# Mutating an antibody Fv against Alba

The target is the DNA/RNA-binding protein Alba.

Target sequence: MAKNDDNKVFIGRKKTMNYVMAAMMVLNDKPVRLLARGRSISLAVDVAEIVMNRFIKGCTYGEIIVGTETITNTDGTSSNVSSMEIEIIPPKK

Starting Fv, numbered sequentially along each chain: VH: QVQLVQSGAEVKKPGASVKVSCKAFGYTFTDDNIHWVRQAPGQGLEWVGWINFDDGDTNYAQKFQGRVTMTRDTSISTAYMELSRLRSDDTAVYYCARGVRLTHVLDIWGQGTMVTVSS VL: DIQMTQSPSSVSASVGDRVTIACRASESISLFLNWYQQRPGKAPQLLIYAAEYLESGVPSRFSGSGSGTDFTLTINSLQPEDFATYYCQQIKSSRLTFGGGTKLEIK

Here is the predicted structure of the unmutated complex.
């Protein structure tokens, strides 16, 4: 079965170029969504801009969704964090 | 510091099975694949497959289809590889390695587990 | 599956030399190619990802280039610790494959 997350890149604490590569692999076939929380939001924007300006020119932004998510901290407490999803649409072949 | 620590060496007879473990320290797996790569004595690296830690999805090299099973226990940050119907040419060091989902860049490697298959 | 062919299978060189190692894919893999270094008795280590990007802590004497089917790893001014086996790996297809390796030996 196809996995529901095969078009999603979850931006975390790995190096920027790992996320750029992941986005490019998805963009070979279909639009990609970059998902990020809190401090990772800045990195998600960086990833999108690097992809679009350096690697796959002609991409456009699709949906950009901003919100709040509740997370569970390592001590078991809850926090609310900002969240962002960035859709990148590949150029037509 | 992030580490992958593997279970100890195994000696097996032809026809048996072996199960190797790979435990992560220094982080909790989220959206990572754990890859298994083997290396026969004096030979090159051979990709066996990967398991996604979040959903348990797997992908195996064609050569190992039907003989390999990869599992994980997210509560203890541990991945497993089981290889069945062992033959002498399965004698190798078996490595686990962490990869980013989708890209499969293998940035952290375990120390390796020697599996010897002999009569 | 995508076959990866490395050449040469071994090379002898001296400290201070420049060495170039080639890797060729049986079909285009775009930039989806990694390089690993394996010192004797040790696990492999990532050197280069996406054909040309150095992993953190990798000395600048290492460089990668290429796209499509033909890729190279270059080591400028070899150091004693560089005598190891080098592997390329394609990551474009869902079934990953390694090259056969290039053993770099001291002359």
């Amino acid at each position: 079965m196809a996995k529901n997350d095969d078009n999603k890149v979850f931006i975390g604490r790995k190096k920027t170029m790992n996320y750029v590569m992941a986005a490019m692999m998805v963009l070979n076939d279909k639009p990609v969504r970059l998902l990020a929380r809190g401090r990772s939001i800045s990195l998600a924007v960086d990833v999108a801009e690097i992809v679009m300006n350096r690697f796959i020119k002609g991409c456009t932004y699709g949906e950009i969704i901003v919100g709040t998510e509740t997370i569970t901290n390592t001590d078991g407490t809850s926090s609310n964090v900002s969240s962002m999803e960035i859709e990148i649409i590949p150029p037509k072949k | 510091q992030v580490q992958l620590v593997q279970s100890g060496a195994e000696v097996k007879k032809p026809g048996a099975s072996v199960k190797v473990s790979c435990k992560a320290f220094g982080y909790t797996f989220t959206d990572d694949n754990i890859h298994w790569v083997r290396q026969a004595p004096g030979q090159g690296l051979e990709w066996v497959g990967w398991i996604n830690f979040d959903d348990g999805d797997t992908n195996y090299a064609q050569k190992f289809q039907g003989r390999v099973t990869m599992t994980r226990d997210t509560s203890i940050s541990t991945a497993y590889m089981e290889l069945s119907r062992l033959r002498s040419d399965d004698t190798a060091v078996y490595y686990c390695a962490r990869g980013v989902r989708l890209t499969h860049v293998l940035d952290i490697w375990g120390q390796g587990t020697m599996v010897t298959v002999s009569s | 599956d995508i076959q990866m062919t490395q050449s040469p299978s071994s090379v002898s060189a001296s400290v201070g030399d420049r060495v170039t190692i080639a890797c060729r894919a049986s079909e285009s893999i775009s930039l989806f190619l990694n390089w690993y270094q394996q010192r004797p008795g040790k696990a492999p280590q990532l050197l280069i990802y996406a054909a040309e990007y150095l992993e953190s802590g990798v000395p600048s004497r290492f460089s990668g280039s290429g796209s499509g089917t033909d890729f190279t790893l270059t080591i400028n001014s070899l150091q004693p610790e560089d005598f190891a086996t080098y592997y390329c790996q394609q990551i474009k297809s869902s079934r990953l494959t390694f090259g056969g390796g290039t053993k770099l030996e001291i002359k």

All structures and effects on binding described here are computed, not measured.

## Around Alba's K14 and K15

L:S56→D changes a CDR-L2 serine that only grazes K15 (H: and L: mark the antibody's heavy and light chains, and unprefixed residues are Alba's). The mutation is predicted to be harmless but no help, so the starting Fv remains the reference, meaning the best design so far. The aspartate rests against K15 and forms a salt bridge, whose benefit may be offset by the cost of shedding water.

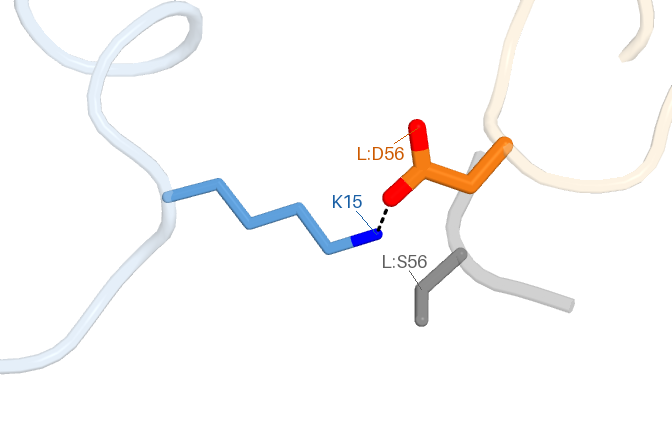
L:S56→D beside K15, with the old side chain in gray, the new one in orange and Alba's residues in blue. Here and below, any dashes link polar atoms that lie close in one sampled model; only those that persist from model to model count as bonds in the text.

H:R98→E reverses a CDR-H3 charge that sits close to the similarly positive K14. The mutant comes out about level in the prediction and is not kept. Both H:E98 and H:D107 now form salt bridges with K14, but H:D32 loses its own and some light-chain packing shifts. The lysine may simply be trading partners.

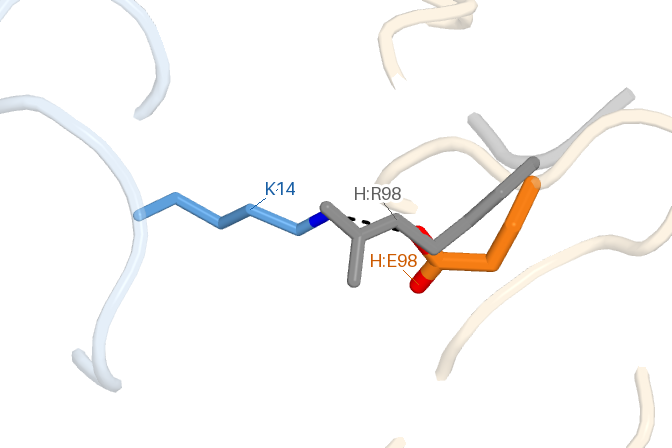
H:R98→E next to Alba's K14.

## The heavy chain and Alba's N-terminal region

H:R101→H replaces a CDR-H3 arginine that lies against F10 and hydrogen-bonds to the backbone of D5 and K8. This mutant underperforms in silico and is dropped. Its pose is too uncertain to interpret, though histidine is plausibly too short to reach the same backbone groups.

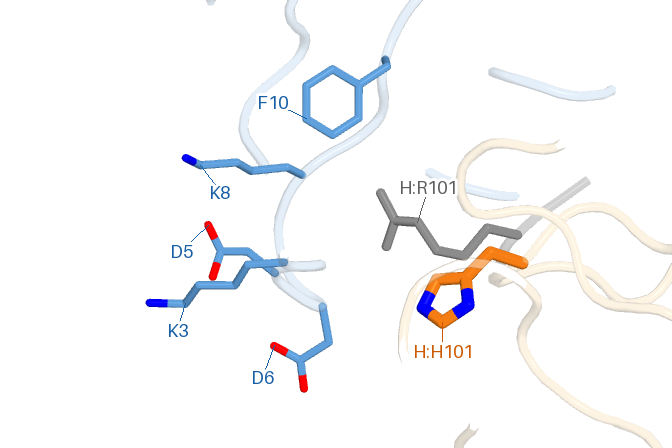
H:R101→H with Alba's K3, D5, D6, K8 and F10.

H:N52→E puts an acid in CDR-H2, where the asparagine has no consistent contact with Alba. The mutant is predicted to bind better and becomes the reference. The glutamate only brushes A2, and L:Y49 loses its packing against M21, so direct contacts do not explain the gain. Attraction to nearby K3 is one possibility.

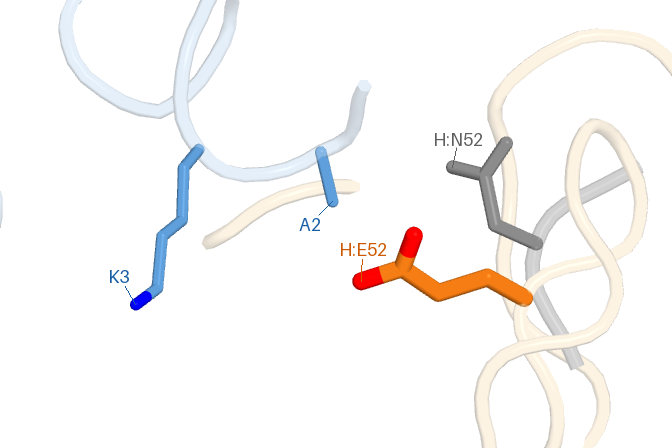
H:N52→E near Alba's A2 and K3.

H:L102→Y enlarges a CDR-H3 residue that rests on the helix at A22. It comes out ahead in the prediction and is carried forward. The tyrosine keeps A22, reaches V9 on the neighboring strand and hydrogen-bonds to the F10 backbone. H:T103 also engages N18, while H:R101 gives up its backbone hydrogen bonds. A ring with a polar tip probably suits this spot because it can both pack between helix and strand and satisfy a backbone group.

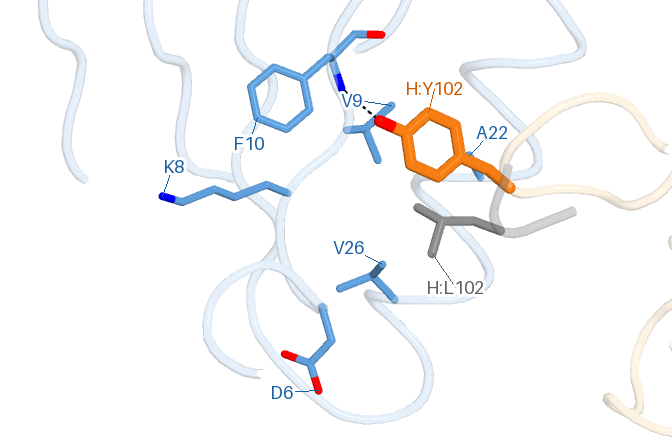
H:L102→Y among Alba residues including V9, F10 and A22.

## Both chains along the methionine-rich helix

L:S30→Q lengthens a CDR-L1 side chain that scarcely reaches M24. The mutation is predicted to be helpful and joins H:E52 and H:Y102 in the reference. Glutamine hydrogen-bonds to N28, likely because its amide spans a gap that serine cannot.

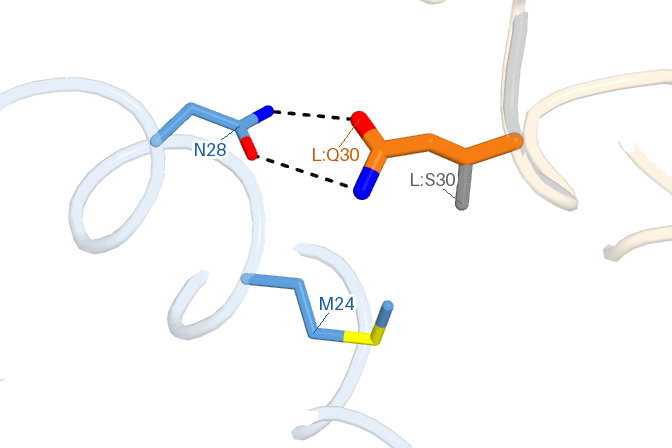
L:S30→Q with Alba's M24 and N28.

H:Y102→L + L:Y53→I replaces two tyrosines. The heavy-chain one contacts V9, A22 and the F10 backbone, while the one in CDR-L2 lies on M17 and hydrogen-bonds to R54. This mutant is expected to be a far weaker binder, so both tyrosines stay. H:L102 still packs against V9 and A22 and adds M1, and L:I53 retains M17. However, both hydrogen bonds vanish, as does the one from H:T103 to N18. Lost polar contacts are a plausible cause, but this pair alone cannot apportion the blame.

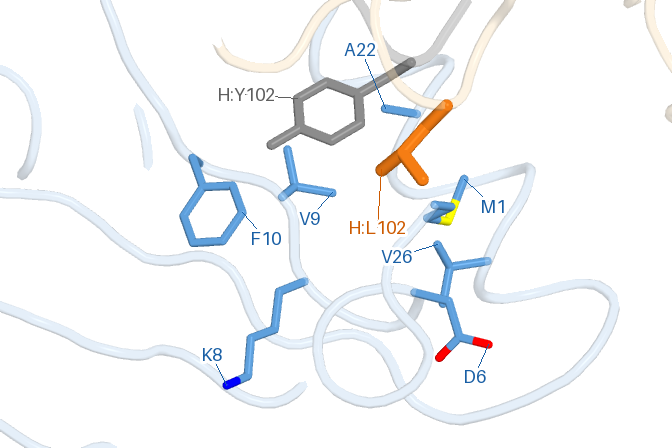
H:Y102→L, one mutation of the pair, with Alba residues including M1, V9, F10 and A22.

L:A50→W puts a bulky ring in CDR-L2 where a methyl group sits against M21. The mutant falls far behind in the prediction, and the alanine stays. No reliable pose emerges, but the likely problem is that tryptophan has no room so close to the helix.

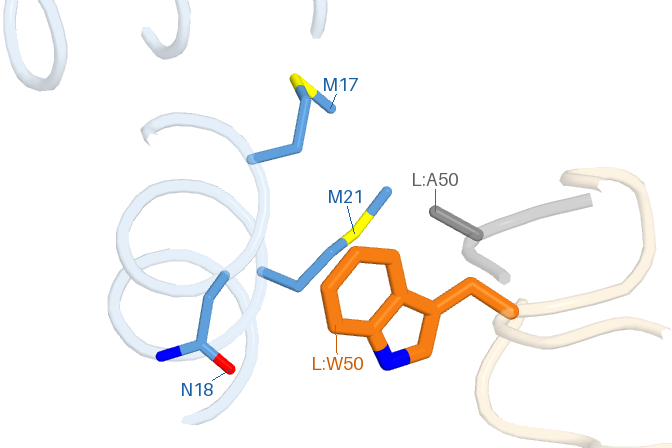
L:A50→W beside Alba's M17, N18 and M21.

## The edges of the interface

H:N33→R adds a long, positive side chain at a CDR-H1 position with no persistent Alba contact. It is predicted to be very harmful and is discarded. The arginine finds no steady partner either, and L:I91 gains packing against M21, so the contacts leave the drop unexplained. Repulsion from Alba's lysines or crowding of the antibody's own loops could contribute.

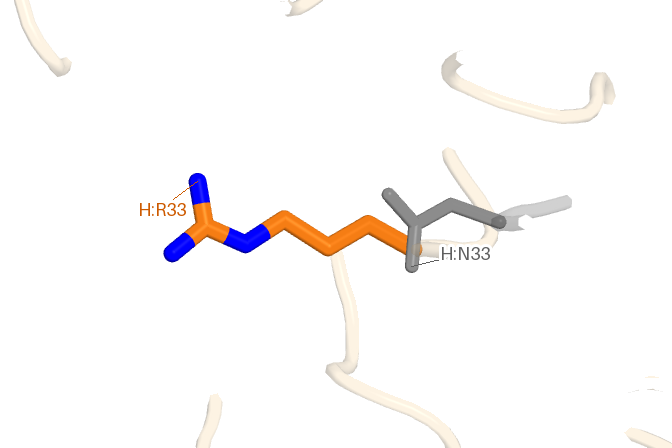
H:N33→R, with no Alba residue close enough to be drawn.

L:Y53→F removes the hydroxyl from the tyrosine that covers M17 and hydrogen-bonds to R54. The prediction is essentially unchanged, and the reference keeps tyrosine. Phenylalanine holds on to M17 without the hydrogen bond, suggesting that this bond is dispensable. The earlier double mutant therefore more likely suffers from losing H:Y102, the ring at L:53, or both.

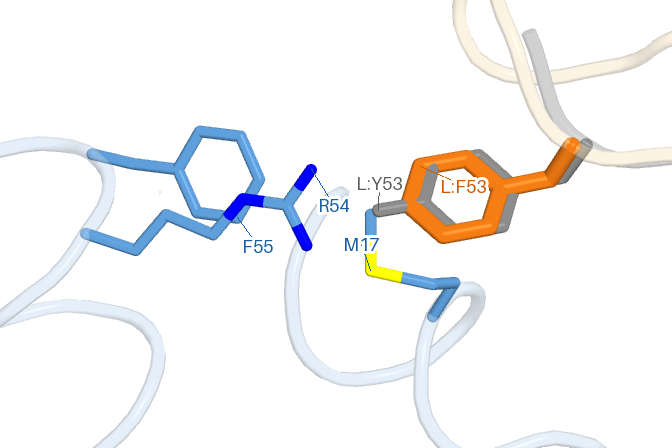
L:Y53→F with Alba's M17, R54 and F55.

H:E52→N + L:Q30→N changes a glutamate that forms a salt bridge with K3 in the current reference, together with the glutamine bonded to N28. The pair underperforms badly in silico, and neither mutation is kept. H:N52 has no stable contact, and L:N30 merely skims M24. Asparagine offers the same amide as glutamine but is one carbon shorter, so reach appears to matter at L:30. The loss fits the earlier gains at both positions, although their shares are unresolved.

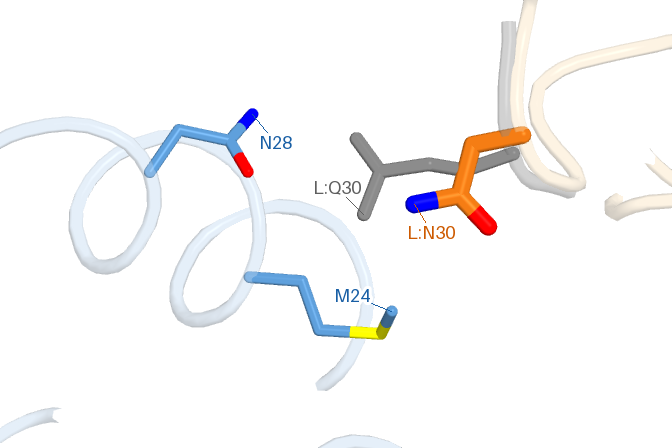
L:Q30→N, the light-chain mutation of the pair, near Alba's M24 and N28.

## CDR-H3 and its neighbors at the helix and strand

H:R101→D reverses the charge of an arginine that by now makes only glancing contact with F10, K14 and N18. The mutant is predicted to bind much worse, so arginine is retained. Aspartate makes similarly faint contact with M1 and K14, which hardly accounts for so large a drop. Since histidine also underperforms here, arginine may support the loop's shape or complement Alba's acidic D5 and D6.

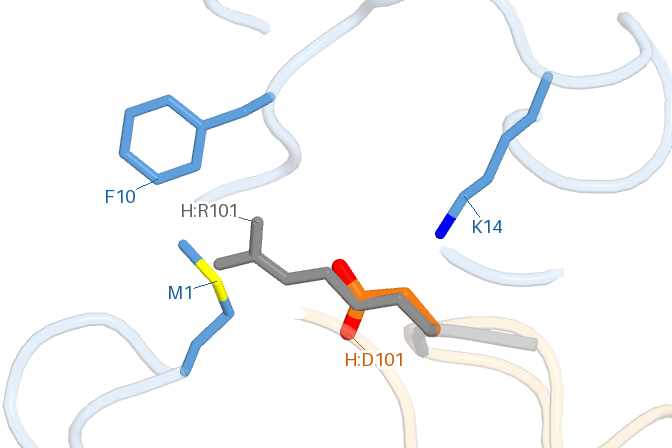
H:R101→D with Alba's M1, F10 and K14.

H:Y102→M substitutes a flexible chain for the tyrosine that contacts V9, A22 and the F10 backbone. It comes out far behind in the prediction, leaving the reference unchanged. Methionine touches D6 and A22 but loses V9 and the backbone hydrogen bond. The links from H:T103 to N18 and from H:E52 to K3 also disappear. As with leucine, hydrophobic bulk alone seems unable to replace tyrosine.

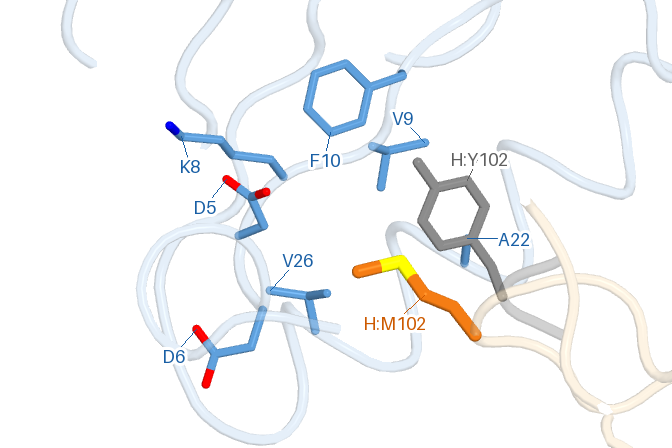
H:Y102→M among Alba residues including D6, V9, F10 and A22.

H:F53→P + H:V100→D alters a CDR-H2 phenylalanine with no lasting Alba contact and a CDR-H3 valine that leans on K14. This mutant outperforms the reference in silico and replaces it. H:D100 forms a salt bridge with K14 and a hydrogen bond with N18, while H:P53 also lacks a steady contact. H:E52 trades K3 for the M1 backbone, and H:Y102 gains packing against M1. The aspartate's fit to its polar neighbors is an appealing explanation, but proline may reshape CDR-H2, and neither mutation is tested alone.

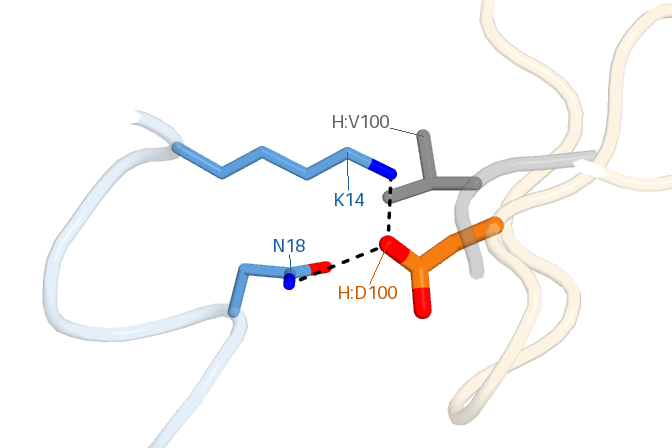
H:V100→D, one mutation of the pair, with Alba's K14 and N18.

H:T103→L + L:F32→W enlarges two residues facing the helix. The threonine sits against M21 and A22, and the CDR-L1 phenylalanine against M21, M24 and M25. The mutant is expected to be a much weaker binder and is set aside. It cannot be placed on Alba with confidence. Overfilling a snug interface is a reasonable guess, and either mutation could be responsible.

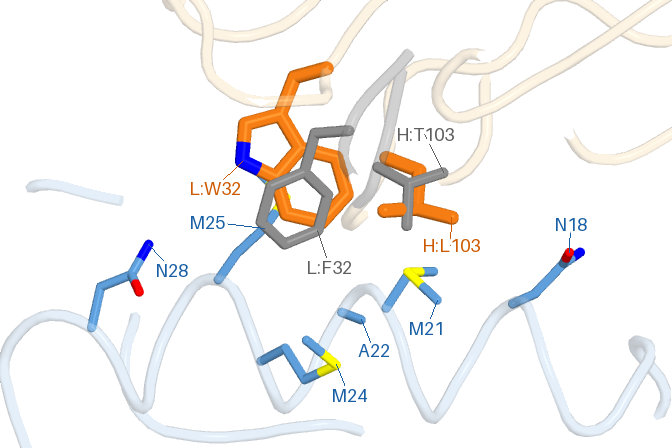
H:T103→L + L:F32→W along Alba's N18, M21, A22, M24, M25 and N28.

## The whole interface

The best design carries H:N52→E + H:F53→P + H:V100→D + H:L102→Y + L:S30→Q. It is predicted to bind far better than the starting Fv, and its interface is modelled with confidence.

Final sequence: VH: QVQLVQSGAEVKKPGASVKVSCKAFGYTFTDDNIHWVRQAPGQGLEWVGWIEPDDGDTNYAQKFQGRVTMTRDTSISTAYMELSRLRSDDTAVYYCARGDRYTHVLDIWGQGTMVTVSS VL: DIQMTQSPSSVSASVGDRVTIACRASESIQLFLNWYQQRPGKAPQLLIYAAEYLESGVPSRFSGSGSGTDFTLTINSLQPEDFATYYCQQIKSSRLTFGGGTKLEIK

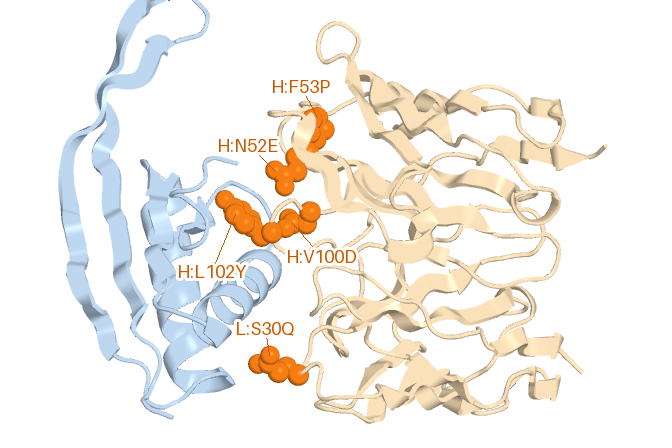
The final complex, with Alba in pale blue, the Fv in pale orange and the side chains that differ from the start as orange spheres.

The predictions favor a close-fitting, largely hydrophobic surface over Alba's M17, M21, A22, M24 and M25, supplied by L:L31, L:F32, L:A50, L:Y53, L:I91 and H:T103. Phenylalanine serves about as well as tyrosine at L:53. At H:102 they prefer tyrosine, which spans helix and strand and bonds to the F10 backbone.

Around that core, they favor polar side chains with enough reach: glutamine at L:30 for N28, and glutamate at H:52 for the N-terminus. Aspartate at H:100, evaluated only alongside H:P53, meets K14 and N18. H:D32, L:E55 and L:E52 pair with K14, K15 and R54 respectively, though acids at L:56 and H:98 bring no predicted gain.

The predictions argue against leucine or methionine at H:102, tryptophan at L:50, and enlarging H:T103 and L:F32 together. They also favor keeping arginine at H:101 and avoiding it at H:33, even though neither position makes much direct contact in the later models.